The target was the ferredoxin subunit of ethylbenzene dioxygenase from Pseudomonadota.

Target sequence: MNELIKVCATGDVAGDMTALEIQGFPPLAAFNVDGRIYITSNVCTHNTALLTDGYFENDIVECPLHGGTFNVCTGKALSFPCEIALQTYEVVVQDGAVFVRAPADASCPKKTA

Starting minibinder: GPTAKDVAKEKGRLVHEFIRAARKPILSERDIERLRALAERLMKQLRRKLEAGDFSEEEIERIMEKFRLILEHNLEFFIELSRARQ

Predicted structure:
């Protein structure tokens, strides 16, 4: 397990979903599911569309292109044409801030900010 | 007035509505005409929301063009899928 990196404040995700652009990570999306925050890749695995441009309700996000869906808690692809799961991230919430643990495989040599 | 966040959420909802209407095993010519009419209505809805907010004319046109392309690409996809099933 690697370092925790702050990605947003809890208030930034209070209502729905939000895009996160964090150095050292691919495009990320944060989702609020009944007060719990989940973070996945923001890129649909079927097409290069951003999930935060689509529709989110409960724990399911729909890609804005062609309508494939994913469970945001697990990353699992739920409907055609999506078949490949989203990359998910370990989330830690502390003192009103949201952190992700950098995955060892996704890390490049870089300094901690 | 509507914020950028309100507009983004409405845009996503409208795309969802279009996809649900377009997702059928087979699309007849009448279905396609109904979907084109739906797209026109959804574009009017989104523009109305944008005009109620503090968006510049340039911002509105950029958002509307992107939205139009999303609806167009979705329609093309479902038409092609329908044709492949026939």
């Amino acid at each position: 397990m690697n370092e925790l990196i702050k990605v947003c404040a809890t208030g930034d995700v209070a209502g729905d979903m939000t895009a996160l652009e964090i150095q050292g990570f691919p495009p990320l999306a944060a989702f609020n599911v009944d007060g719990r925050i989940y973070i996945t890749s923001n890129v649909c695995t079927h097409n290069t569309a951003l999930l935060t441009d689509g529709y989110f309700e409960n724990d399911i996000v729909e890609c804005p292109l062609h309508g494939g869906t994913f469970n945001v808690c697990t990353g699992k692809a739920l409907s055609f044409p999506c078949e490949i799961a989203l990359q998910t991230y370990e989330v830690v919430v502390q003192d009103g801030a949201v952190f992700v643990r950098a995955p060892a495989d996704a890390s490049c040599p870089k300094k901690t900010a | 007035g509507p914020t950028a966040k309100d507009v983004a959420k409405e845009k996503g909802r409208l795309v969802h509505e279009f996809i649900r209407a377009a997702r059928k095993p087979i699309l007849s010519e009448r279905d396609i005409e109904r979907l084109r009419a739906l797209a026109e209505r959804l574009m009017k809805q989104l523009r109305r929301k944008l005009e109620a907010g503090d968006f510049s004319e340039e911002e509105i046109e950029r958002i509307m063009e992107k939205f139009r392309l999303i609806l167009e690409h979705n329609l093309e996809f479902f038409i092609e899928l329908s044709r492949a099933r026939q």

All structures were computed, and each effect on binding was assessed from the modelled interface rather than measured.

The first trial made two swaps in the binder, R13S in helix 1 and F77M in helix 3. Predicted binding was far weaker. In the starting design, R13 grazed the target's Y55, and F77 rested against the target's H66 and F80. The variant could not be placed reliably on the target, so its contacts were unknown, and this trial alone could not separate the two swaps. The starting design remained the running best.

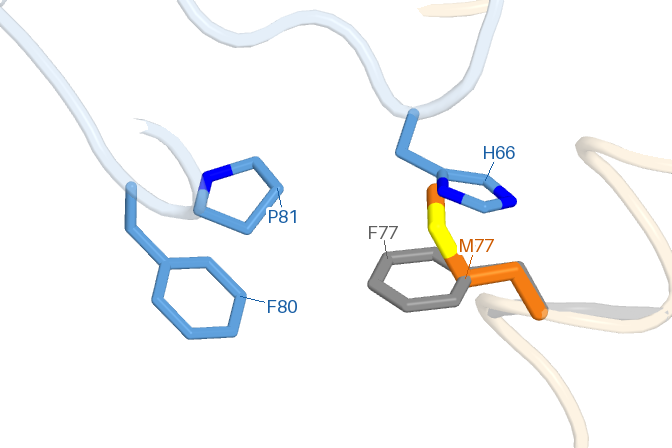
F77M laid onto the earlier design's pose, with the old side chain in gray, the new one in orange and target residues H66, F80 and P81 in blue. These views use one predicted model apiece and draw its polar contacts as dashes; the text goes by what most predictions agree on, which may be fewer bonds.

The next trial, G12Y in helix 1, was predicted to impair binding severely. The binder's G12 lay just within reach of the target's D53, G54 and Y55, and with tyrosine there, no dependable complex emerged. Glycine lets a helix approach another surface very closely, so there was probably no room for an aromatic ring.

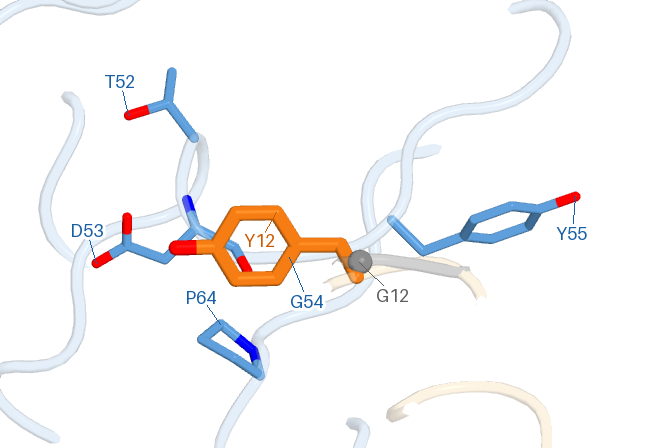
G12Y laid onto the earlier design's pose, beside target residues D53, G54 and Y55.

With I70M in helix 3, predicted affinity was essentially unchanged. Isoleucine had brushed the target's P64 and L65, while methionine settled more firmly against P64. One nonpolar side chain apparently served as well as the other, and the swap was not kept.

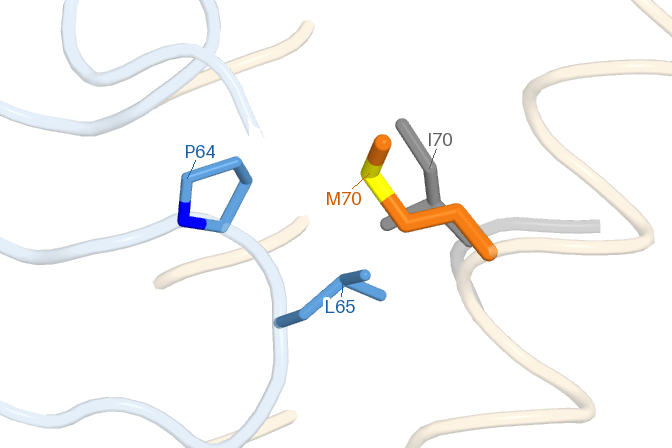
I70M with target residues P64 and L65.

The swap F77L lowered predicted affinity. Leucine still met the target's H66 but no longer reached its F80, and elsewhere the binder's K11 lost a salt bridge to the target's D53. Leucine is hydrophobic but lacks phenylalanine's broad, flat face, which may be needed to cover both target rings at once.

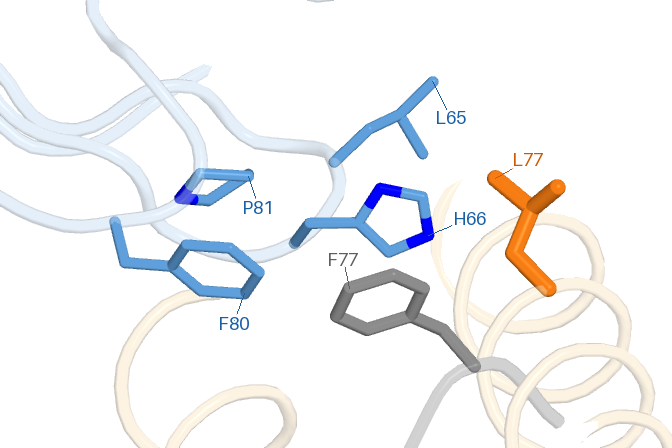
F77L with target residues L65, H66, F80 and P81.

For R13E, predicted binding was much weaker than for the running best. Arginine's slight contact with the target's Y55 hardly explained so large a loss, and the variant had no trustworthy bound arrangement to inspect. One possibility is that reversing the charge caused repulsion, since helix 1 faced acidic target residues such as D53 and E62.

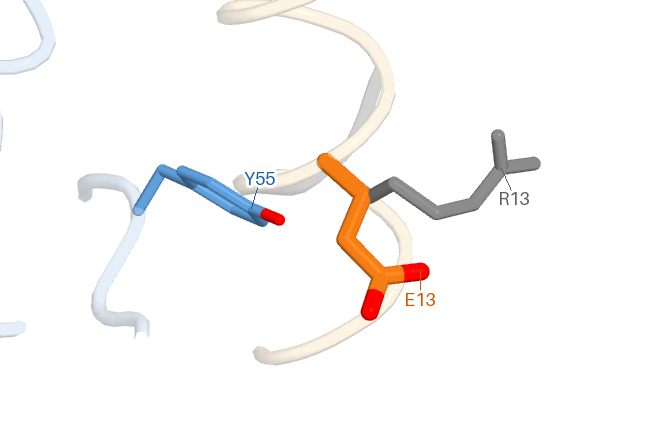
R13E laid onto the earlier design's pose, beside target residue Y55.

The swap K44E, in helix 2, left predicted binding about where it was. Neither lysine nor glutamate made a lasting contact with the target, which probably explains why a charge reversal mattered so little here. It was set aside.

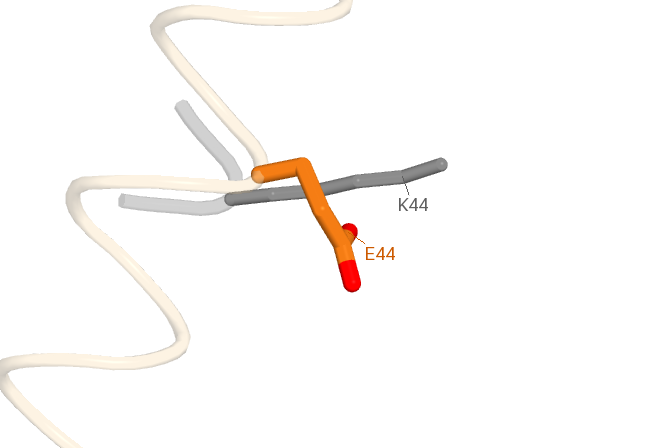
K44E, with no target residue close enough to be drawn.

Tried alone, F77M was predicted to impair binding greatly. Where phenylalanine had lain against the target's H66 and F80, the methionine variant gave no reliable complex. This swap was therefore enough to produce a loss like that of the first trial, leaving the effect of R13S unknown. A flexible chain seemed a poor substitute for the rigid ring.

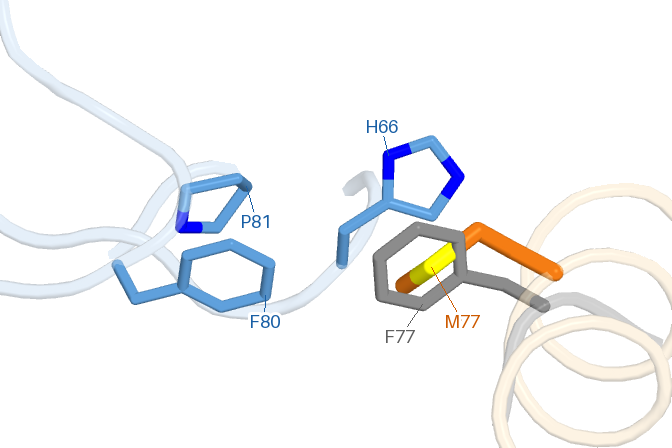
F77M with target residues H66, F80 and P81.

Another trial paired V15I in helix 1 with H73I in helix 3, and predicted affinity was higher. I15 sat against the target's P64, as valine had. H73 had only skimmed the target's L65 and H66, whereas I73 pressed against L65. The binder's K9 also gained a salt bridge to the target's D16, while K11 lost its bridge to the target's D53. Closer contact with the target's P64 and L65 plausibly helped, though neither swap could be credited alone. Both were carried into the new running best.

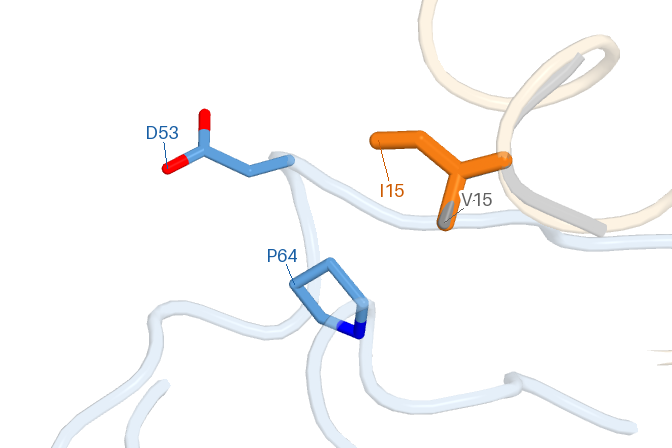
V15I with target residues D53 and P64.

Adding I15F and, in helix 3, N74L made predicted binding far weaker. I15 had rested on the target's P64, and N74 had formed hydrogen bonds to the target backbone at P64 and H66. The variant's position on the target was uncertain. Leucine's side chain cannot make those bonds, and phenylalanine may have crowded the proline, so either swap could have been responsible.

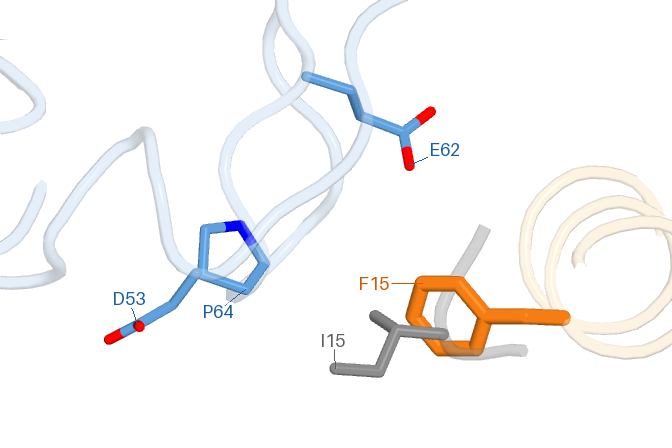
I15F laid onto the earlier design's pose, beside target residues D53, E62 and P64.

Predicted affinity was much lower when R23F, in the loop after helix 1, was combined with I70F. In the running best, R23 hydrogen-bonded to the backbone of the target's G67, and I70 leaned on the target's L65. No convincing complex was obtained for the variant. Losing a hydrogen-bond donor, adding bulk at position 70, or both might account for this.

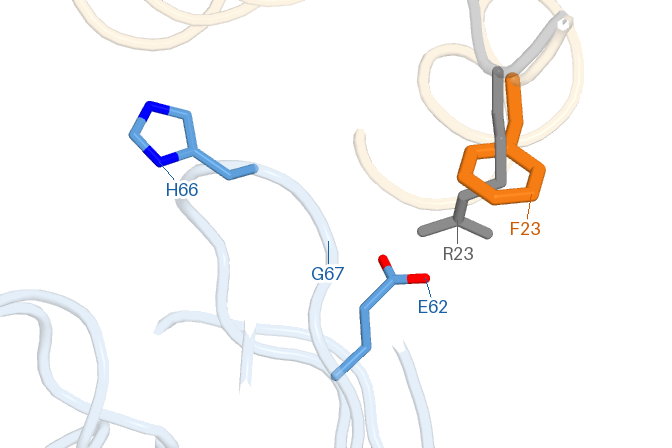
R23F laid onto the earlier design's pose, beside target residues E62, H66 and G67.

The swap F77T weakened predicted binding sharply. Phenylalanine had spanned the target's H66, F80 and P81, while threonine reached only H66, though it added a hydrogen bond there. Elsewhere, the binder's K11 regained its bridge to the target's D53 and F78 met the target's H66, but R13 and L81 lost their respective contacts with the target's Y55 and F80. The gains apparently could not replace the ring's wide nonpolar coverage.

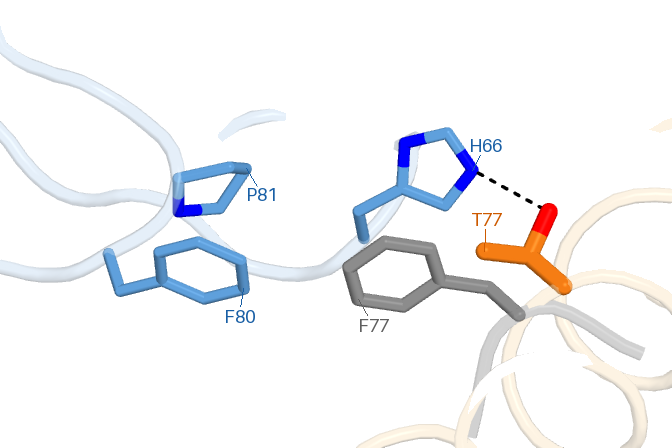
F77T with target residues H66, F80 and P81.

The trial of K11F, in helix 1, gave stronger predicted binding. In the running best, lysine had only marginal contact with the target's D53, whereas phenylalanine lay against that residue. An aromatic ring is not an obvious partner for aspartate, but with the salt bridge already gone, it may have buried more surface at little cost. This variant became the running best.

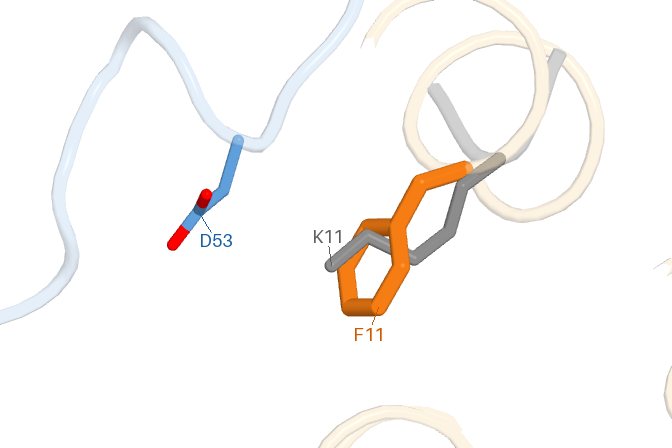
K11F with target residue D53.

Next, I73D was predicted to improve binding. Aspartate preserved isoleucine's contact with the target's L65 and added a hydrogen bond to the target's H66. A short carboxylate side chain is a good acceptor, and the added bond was the likely source of the gain. D73 joined F11 and I15 in the running best.

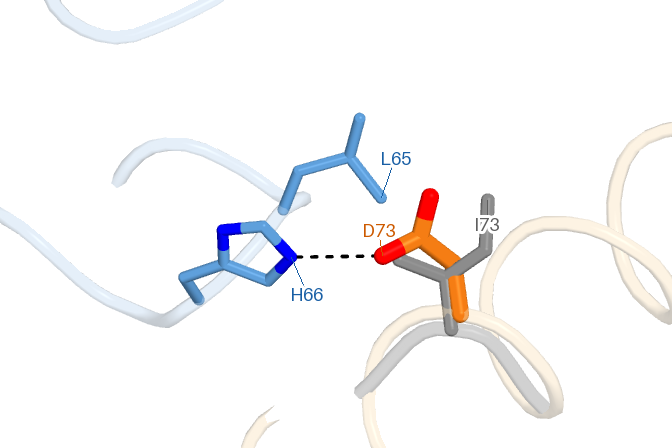
I73D with target residues L65 and H66.

Together, G12A and N74D gave far lower predicted affinity. Alanine pressed on the target's G54, which glycine had only grazed. D74 touched the target's H66 and kept the bond to its backbone, but lost asparagine's bond to the target's P64. The binder's F11 and F78 also parted from the target's D53 and H66, respectively, although I19 gained contact with the target's E62. Charged aspartate cannot donate a hydrogen bond to a backbone carbonyl, and even a methyl group at position 12 might have nudged helix 1 away. The trial did not distinguish these causes.

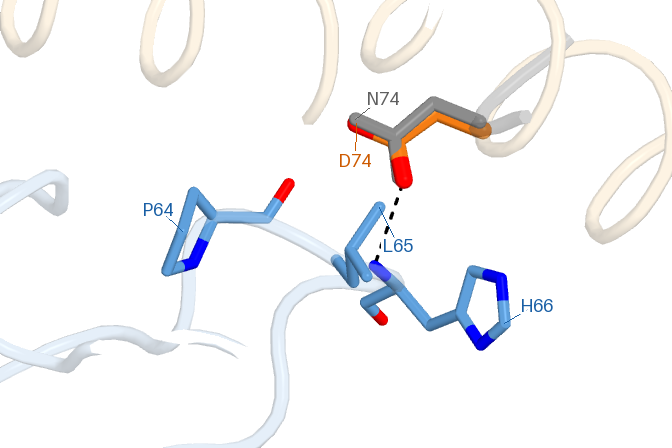
N74D with target residues P64, L65 and H66.

The pair R13L and I15M made no appreciable difference to predicted binding. Leucine took over arginine's contact with the target's Y55, and methionine stayed on the target's P64, which the binder's I19 now reached too. Unless opposing effects cancelled, position 13 did not require a positive charge, and position 15 accepted another medium-sized nonpolar residue. Neither swap was retained.

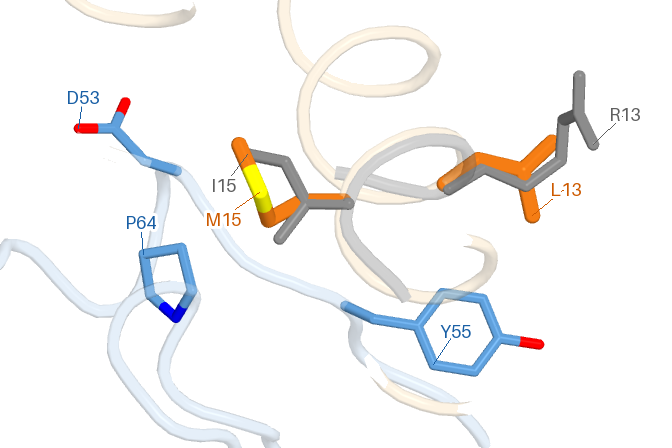
I15M and R13L with target residues D53, Y55 and P64.

With I19V in helix 1 and F77M, predicted binding was much weaker. I19 had rested against the target's G67, while the shorter valine scarcely reached the target's G67 and E62. M77 kept contact with the target's H66 but lost its F80 and P81. F77M had already been damaging alone and probably contributed here, while the share due to I19V was unknown.

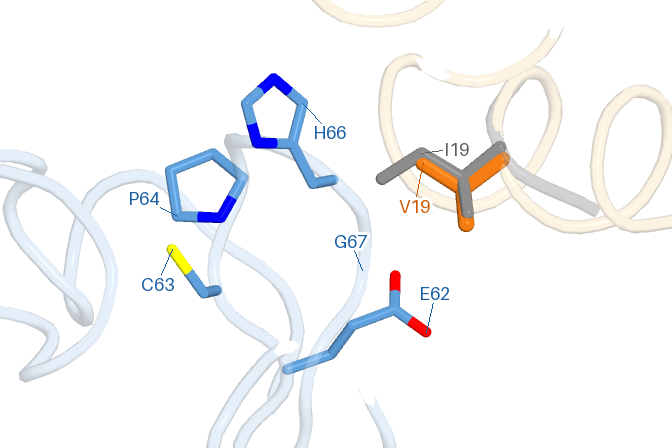
I19V with target residues E62, C63, P64, H66 and G67.

The best design overall carried K11F, V15I and H73D, the last reached by way of isoleucine. Its predicted binding was far stronger than the starting design's, and its interface was modelled with confidence.

Final sequence: GPTAKDVAKEFGRLIHEFIRAARKPILSERDIERLRALAERLMKQLRRKLEAGDFSEEEIERIMEKFRLILEDNLEFFIELSRARQ

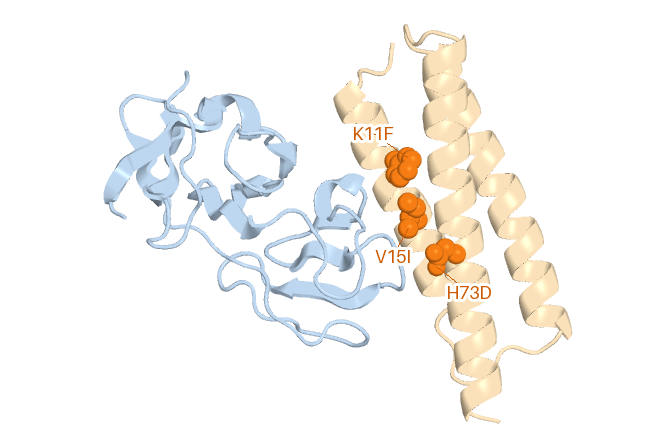
The whole final complex, with the target in pale blue, the binder in pale orange and the side chains that differ from the start as orange spheres.

The predictions favored a binder that gripped the target's P64 to G67 stretch with helices 1 and 3. The clearest preference was for phenylalanine at binder position 77, covering the target's H66, F80 and P81 with support from the binder's F78 and L81. Medium-sized nonpolar side chains suited binder positions 15, 19 and 70. Among the binder's polar residues, D73 was favored beside the target's H66, while N74 and R23 bonded to the target backbone and seemed worth keeping, though each was changed only alongside another swap. Along helix 1, the preferred pattern was phenylalanine at 11 and glycine at 12, with the untested H16 meeting the target's Y55 and E62. The predictions argued against leucine, methionine or threonine at binder position 77, a bulky residue at 12 and a negative charge at 13, and more tentatively against aromatic rings at 15 and 70.